# A minibinder at the IsdC NEAT domain

The target is the NEAT domain of iron-regulated surface determinant protein C (IsdC) from Staphylococcus aureus.

Target sequence: ADSGTLNYEVYKYNTNDTSIANDYFNKPAKYIKKNGKLYVQITVNHSHWITGMSIEGHKENIISKNTAKDERTSEFEVSKLNGKIDGKIDVYIDEKVNGKPFKYDHHYNITYKFNGPTDVAG

Starting minibinder sequence: NSNLSISERFYKALRKEMKKLIAAYLKDPKDTKKLKKVFAKMMDKLTKIVKEPAKSDDEGDQQLGFIRIIFSLVSHFQALIAKIEAQ

Co-folded model of the target and the binder:
């Protein structure tokens, strides 16, 4: 099939250990094969905290937003639908915690573990 | 203790401050001035730990978890206070 759902998990960079960041990634993702290229579509929650994402050096292409849920869906070209692919995320928070200013600004690496359907041989 | 991980320090502080909040609540659940004061100190201590510059991606990963806990605690505490003050 040229499209479908895509199971995945977000690991700590270069490990098999689930990242806490995984909680910000809604499951499943979607995949699309078009014009000989593979794409994944990933939805994140707390979208206003996750200010940037890239997979395999490709920056996100935001394809939709749901402001009421604080979610966005982004598309990325990928080399494969099964296995580990590295990426980066940017987290920026500038809010009050119990009436006092709180800022957090961190940019770090993660590893996506994609488990595409076996009948789509990736 | 400089040898404790950021996670160990965060959860130690959380347990200690939560005990103080629970004790204040059990002593007088309608004394919202005291509850607010105890909660403010808890938030000060927890956010101080989370604000430390991450030394690695693993610490940054852990900080994301602590941040969700902090915002959840604020939300639940605000709801508790609103219920008490509406009575």

Every structure and outcome here reflects a computed view of the interface, and none is a laboratory measurement.

## The Phe102 surface and the nearby tyrosines

Trial 1 makes p.Asp44Glu/p.Lys51Gln in binder helix 2, and predicted binding moves slightly upward. Glu44 lacks the salt bridge that aspartate forms with target Lys100. Gln51 stays against target Phe102 and adds a hydrogen bond to the backbone of target Lys103, a plausible source of the gain. This variant becomes the parent, the design on which subsequent substitutions are made.

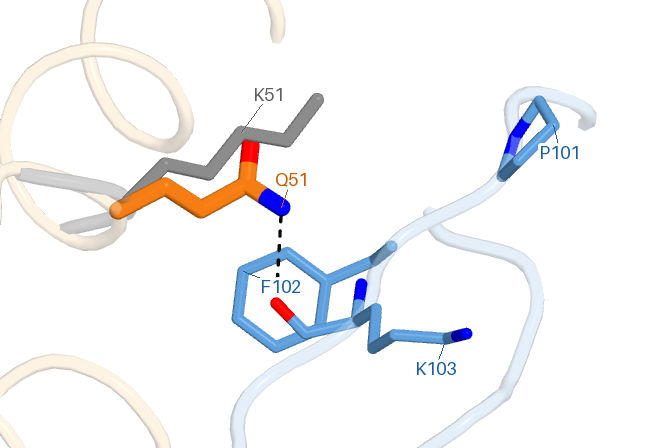
Close-up of p.Lys51Gln, with the old side chain gray, the new one orange, and target Pro101, Phe102 and Lys103 blue. In every panel, a dashed line is a polar contact in that particular model; the text goes by what most predictions agree on, which may be fewer bonds.

With p.Asp58Glu/p.Gln63Ile/p.Leu64Asp in helix 3, predicted binding goes down in trial 2. Leu64 lies against target Ala21, Tyr24 and Val91, whereas Asp64 hydrogen-bonds to target Tyr104, His106 and Tyr108. Those bonds may not repay the cost of burying a charge. Ile63 loses a hydrogen bond to target Tyr104, while Glu58 preserves the salt bridge to target Lys12. The parent stands.

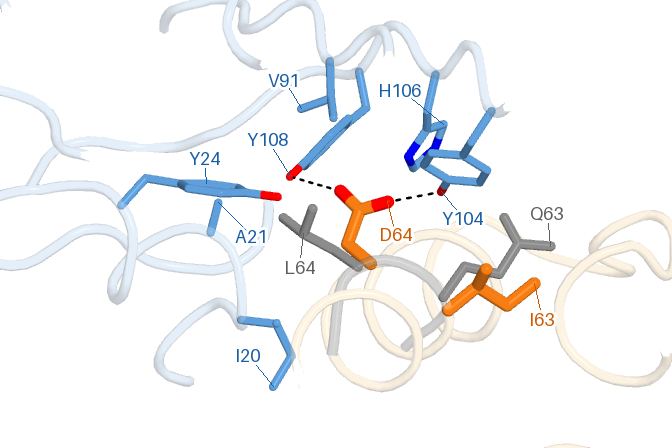
The p.Leu64Asp/p.Gln63Ile substitutions among target Ala21, Tyr24, Val91, Tyr104 and Tyr108.

## Helix 2 along Val97 and Phe102

Benchmarked against the parent, the p.Phe39Asn/p.Met43Tyr variant of trial 3 ranks lower for predicted binding and is set aside. Tyr43 touches target Val97 and Asn98, as methionine does, but Asn39 gives up the phenyl ring's contact with target Asn98. Binder Ile70 also leaves target Val97, so thinner nonpolar coverage of this patch may be responsible.

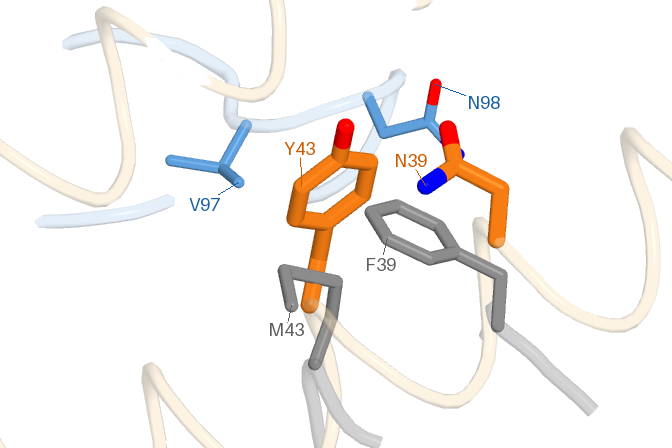
The p.Met43Tyr/p.Phe39Asn substitutions beside target Val97 and Asn98.

For p.Gln51Leu/p.Gln63Ile/p.Gly65Tyr in trial 4, the prediction is weakened binding, and the parent is retained. Leu51 touches target Phe102 and Tyr104, and Ile63 stays on the latter. Neither side chain can hydrogen-bond, however, and the glutamines' links to the target's Lys103 backbone and Tyr104 disappear. Tyr65, in helix 3, only grazes target Ile20 and seems to offer little in return.

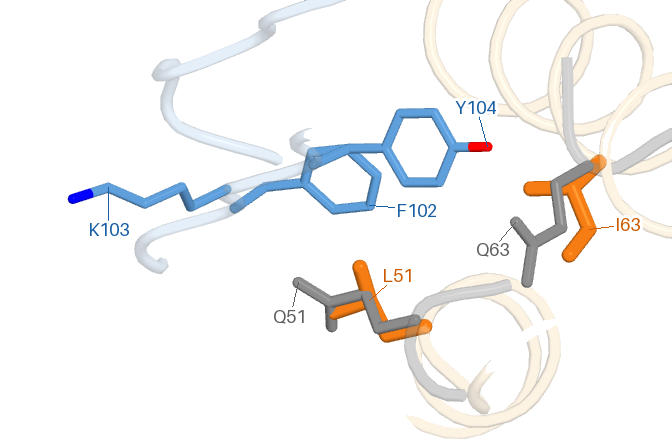
The p.Gln51Leu/p.Gln63Ile substitutions with target Phe102, Lys103 and Tyr104.

Following p.Val50Ala/p.Asp58Glu in trial 5, predicted binding is enhanced, and the variant becomes the parent. The smaller Ala50 still reaches target Phe102. Glu58 keeps the salt bridge to target Lys12 and, being a methylene longer, also rests against that residue. Either substitution could account for the gain. Binder Gln63 loses its hydrogen bond to target Tyr104, which suggests that this bond is dispensable.

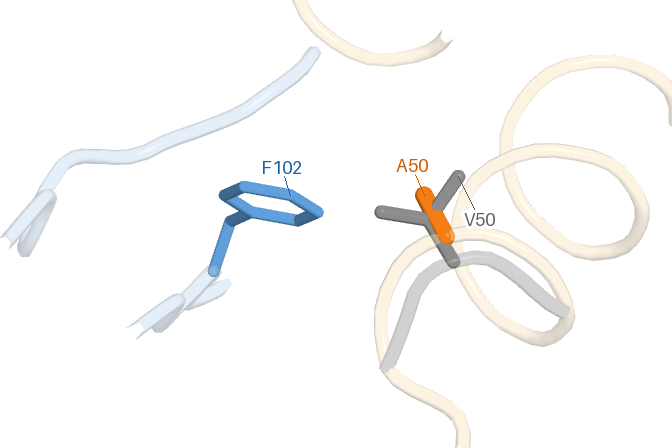
Close-up of p.Val50Ala with target Phe102.

## The start of helix 3 and the Val97 patch

Trial 6 makes p.Ala50Ile/p.Asp57Tyr/p.Ile70Asn, and predicted binding shows no clear move in either direction. Ile50 remains on target Phe102. Tyr57 exchanges target Tyr108 for Lys12 and Tyr13, and hydrogen-bonds to the target backbone at Tyr13 and Asn109. Farther along helix 3, Asn70 loses target Val97, as do binder Met43 and Thr47. The gains and losses may cancel, and the parent stays.

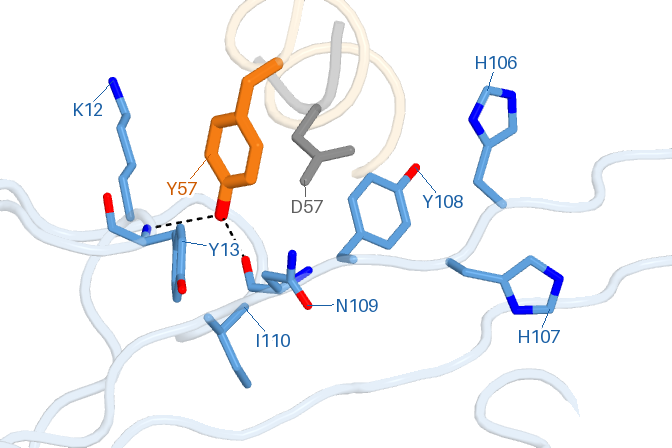
The p.Asp57Tyr substitution near target Lys12, Tyr13, Tyr108 and Asn109.

With p.Met43Tyr/p.Ala54Gln/p.Gly60Arg in trial 7, predicted binding goes down sharply, so none is kept. All three add contacts: Tyr43 bonds to the backbone of target Val97, loop residue Gln54 bonds to target His106, and Arg60 lies against target His106 and Tyr108. Yet binder Phe39, Thr47 and Ala50 lose target Asn98, Val97 and Phe102, respectively. The added bulk may be levering helix 2 out of place.

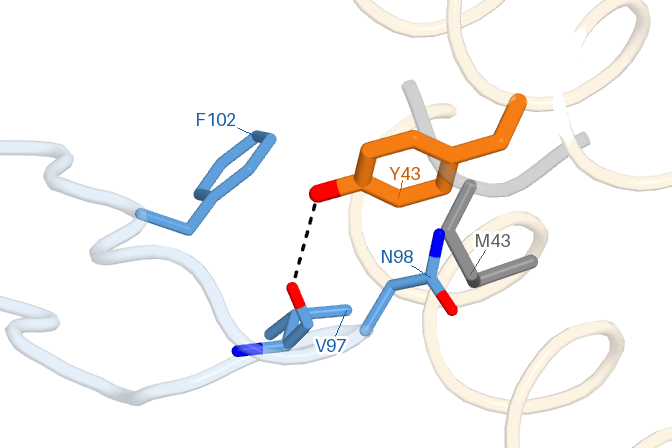
The p.Met43Tyr substitution beside target Val97, Asn98 and Phe102.

Against the parent, the p.Asp61Tyr/p.Ile67Met variant of trial 8 ranks far lower for predicted binding and is dropped. Asp61, in helix 3, hydrogen-bonds to the target's Ser19, Tyr108 and Ile20 backbone. Tyrosine trades this network for a bond to the target's Asn109 backbone and new contact with its Lys12 and Ile110. Met67 holds target Ile93 and Phe102 but loses Trp49 and Tyr104, perhaps fitting this aromatic surface less well than branched isoleucine. The two effects cannot be separated.

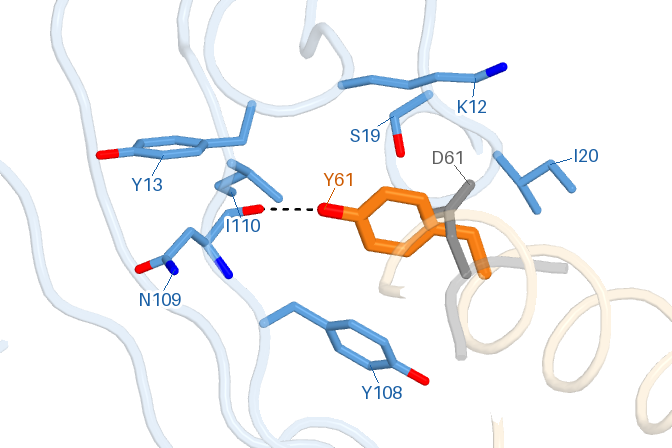
The p.Asp61Tyr substitution among target Lys12, Ser19, Ile20, Tyr108, Asn109 and Ile110.

For p.Thr47Tyr/p.Ala54His in trial 9, the prediction is greatly weakened binding, and the parent remains. Tyr47 keeps threonine's contacts with target Val97 and Phe102 and bonds to the former's backbone, while His54 bonds to target His106. However, binder Met43, one turn away from Tyr47 in helix 2, loses target Val97 and Asn98. The large ring may gain its contacts at its neighbor's expense.

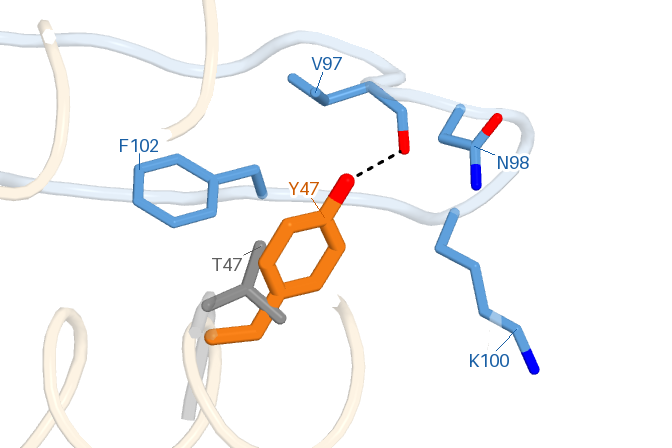
The p.Thr47Tyr substitution with target Val97, Asn98, Lys100 and Phe102.

Following p.Asp61Ser/p.Phe71His in trial 10, predicted binding is reduced, and neither is adopted. Ser61 preserves the bonds to the target's Ser19 and Ile20 backbone but no longer reaches its Tyr108. His71, also in helix 3, stays on target Trp49 and bonds to target Glu95, but lacks phenylalanine's contacts with target Val97 and Phe102. Reduced coverage at either site could explain the decline.

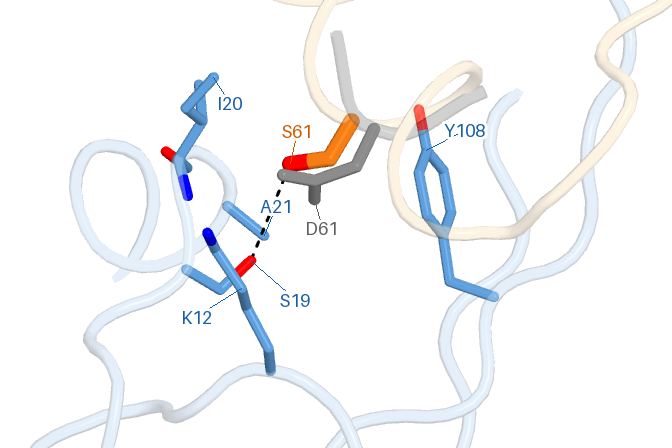
The p.Asp61Ser substitution near target Ser19, Ile20 and Tyr108.

Trial 11 makes p.Thr47Met/p.Ala54His, and predicted binding moves downward, leaving the parent in place. Met47 adds target Lys100 to threonine's contacts, and His54 again bonds to target His106, but binder Met43 and Ile70 both lose target Val97. Because only position 47 differs from trial 9, the milder decline suggests that flexible methionine is easier to accommodate there than tyrosine.

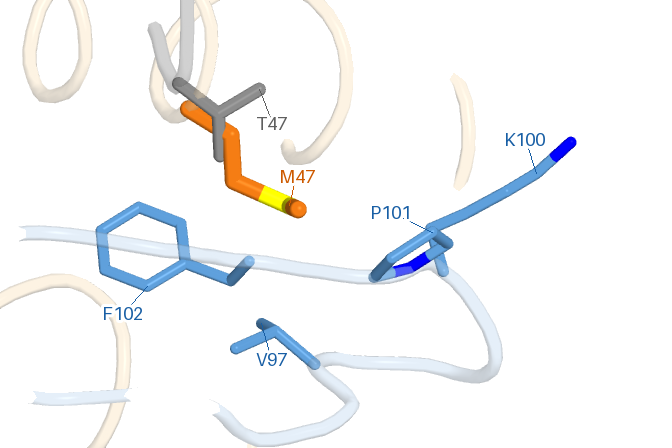
The p.Thr47Met substitution beside target Val97, Lys100, Pro101 and Phe102.

## His106 and the helices on either side of the loop

With p.Met43Leu/p.Ser56Asn/p.Gln63Trp in trial 12, predicted binding goes down steeply, and the parent stands. Leu43 retains target Val97 and Asn98, and loop residue Asn56 gives up only a marginal contact with target His106. Trp63 spreads from target Tyr104 onto His106. Binder Phe39, Thr47 and Ala50 lose the same contacts as in trial 7, again suggesting that bulk on this part of helix 3 disturbs helix 2.

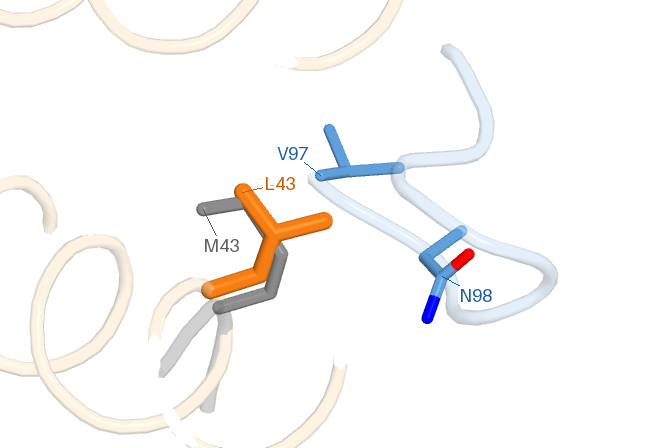
Close-up of p.Met43Leu with target Val97 and Asn98.

Compared with the parent, the p.Ala54Pro/p.Arg68Gln/p.Ile70Leu variant of trial 13 ranks slightly higher for predicted binding and replaces it. Pro54 rests on target His106, which alanine only skims, and may also stiffen the loop. In helix 3, Gln68 hydrogen-bonds to target Asp23 and Tyr24, where the parent's arginine makes little contact, and Leu70 shifts from target Val97 to Phe102. Losses elsewhere, including that between binder Ile67 and target Trp49, may limit the gain.

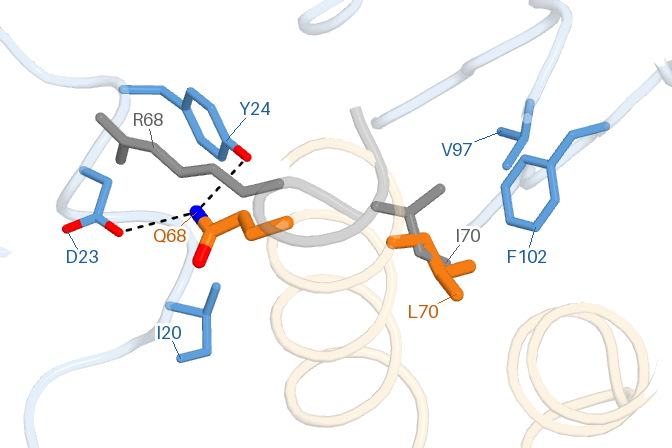
The p.Arg68Gln/p.Ile70Leu substitutions with target Asp23, Tyr24, Val97 and Phe102.

For p.Gln51Met/p.Gly65Ile in trial 14, the prediction is much weaker binding, so both are discarded. Met51 stays on target Phe102 but lacks the amide that bonds to the target's Lys103 backbone. Ile65 gains contact with target Ile20, while binder Ala50 and Pro54 lose target Phe102 and His106, respectively. As in trial 4, the cause could be the missing amide, the added bulk at position 65, or both.

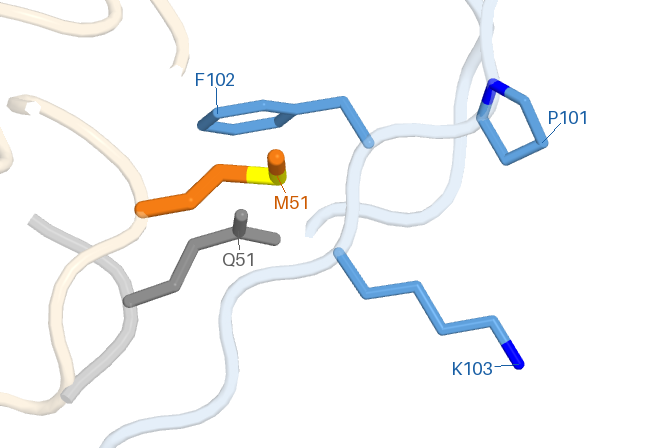
The p.Gln51Met substitution beside target Pro101, Phe102 and Lys103.

## The Ser19 region and the flank of Phe102

Following p.Thr47Met/p.Asp61Met in trial 15, predicted binding is reduced, and the parent is kept. Met47 touches the same target residues as threonine. Met61 replaces aspartate's hydrogen bonds with nonpolar contacts to target Ile20, Ala21, Ile89 and Tyr108. Binder Leu64 loses target Ile20 and Ala21, and binder Glu58 exchanges its salt bridge for bonds to the target's Ser19 and Ile20 backbone. This rearrangement may be costly, although Met47 also accompanies the decline in trial 11.

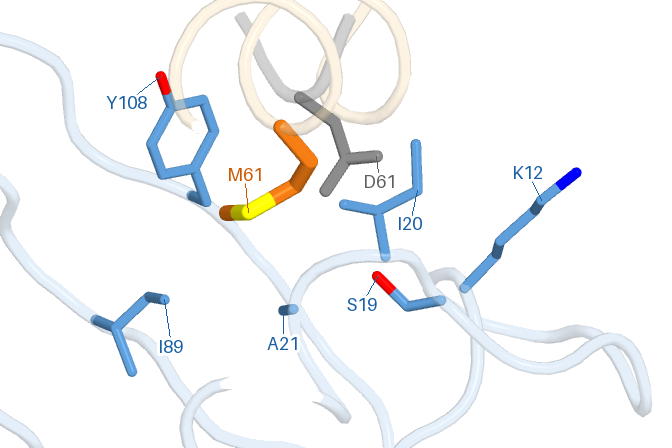
The p.Asp61Met substitution among target Ser19, Ile20, Ala21, Ile89 and Tyr108.

Trial 16 makes p.Thr47Ser/p.Ser56Asn/p.Ser75Ala, and predicted binding moves upward, giving a new parent. Ser47 keeps target Phe102 but loses Val97, Asn56 only brushes target His106, and position 75 has no stable target contact before or after. The contacts do not explain the gain. Alanine's preference for helices might stabilize helix 3, but no variant isolates it.

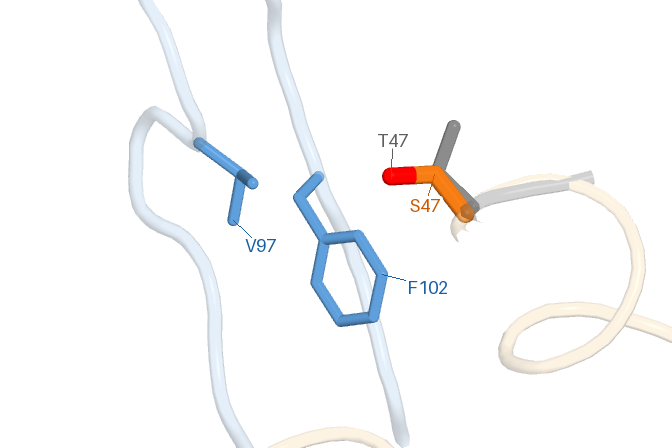
Close-up of p.Thr47Ser with target Val97 and Phe102.

With p.Ala50Ile/p.Asp61Trp in trial 17, predicted binding stays about level, and the parent is retained. Ile50 maintains contact with target Phe102. Trp61 forfeits aspartate's hydrogen bonds but spans target Ile20, Ala21, Tyr24, Ile89, Val91 and Tyr108, while binder Glu58 and Leu64 rearrange much as in trial 15. The broad indole ring may bury enough nonpolar surface to offset those losses.

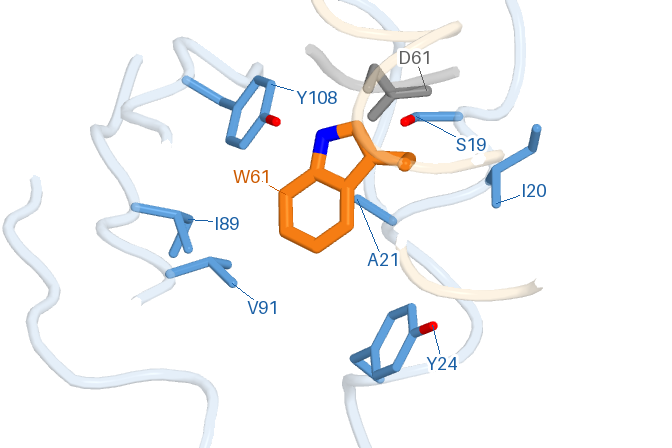
The p.Asp61Trp substitution among target Ile20, Ala21, Tyr24, Ile89, Val91 and Tyr108.

## The interface as a whole

The best design is the variant from trial 16, which also carries the substitutions of trials 1, 5 and 13. It ranks far above the start for predicted binding, and its interface is modelled with confidence.

Final sequence: NSNLSISERFYKALRKEMKKLIAAYLKDPKDTKKLKKVFAKMMEKLSKIAQEPPKNDEEGDQQLGFIQILFSLVAHFQALIAKIEAQ

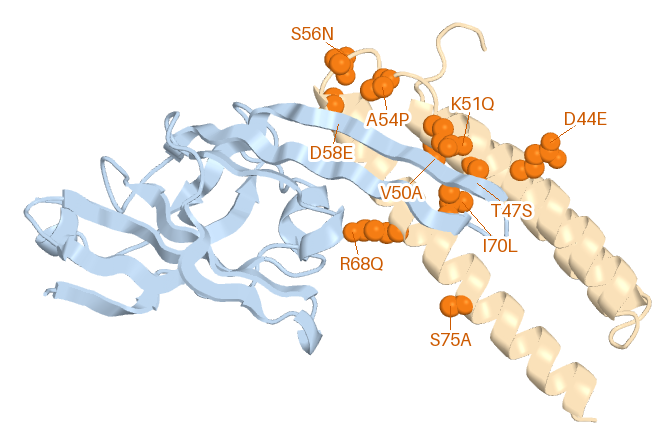
The whole final complex, with the target pale blue, the binder pale orange, and side chains that differ from the start as orange spheres.

The predictions favor a nonpolar center on helix 3, with polar contacts around it, although grouped substitutions make each positional preference an inference. Binder Leu64 covers target Ile20, Ala21, Tyr24 and Val91, while binder Ile67, Leu70 and Phe71 cover the surface around target Trp49, Ile93, Val97 and Phe102. Around them, the favored side chains are a glutamate at 58 for target Lys12 and an amide at 68 for target Asp23 and Tyr24. Aspartate at 61 suits target Ser19, Ile20 and Tyr108, though tryptophan paired with Ile50 does about as well.

Along helix 2 and the loop, the predictions favor Phe39 and Met43 beside target Asn98, a small residue at 47, glutamine at 51 for the target's Lys103 backbone, and proline at 54 against target His106. Position 50 appears to tolerate both alanine and isoleucine.

The predictions disfavor variants that put charged or polar groups at binder positions 39, 64 or 71, replace the glutamines at 51 or 63 with nonpolar residues, or add bulk at 47, 60 or 65. Larger side chains often add contacts while their neighbors lose them, and the favored designs keep both helices seated on the target.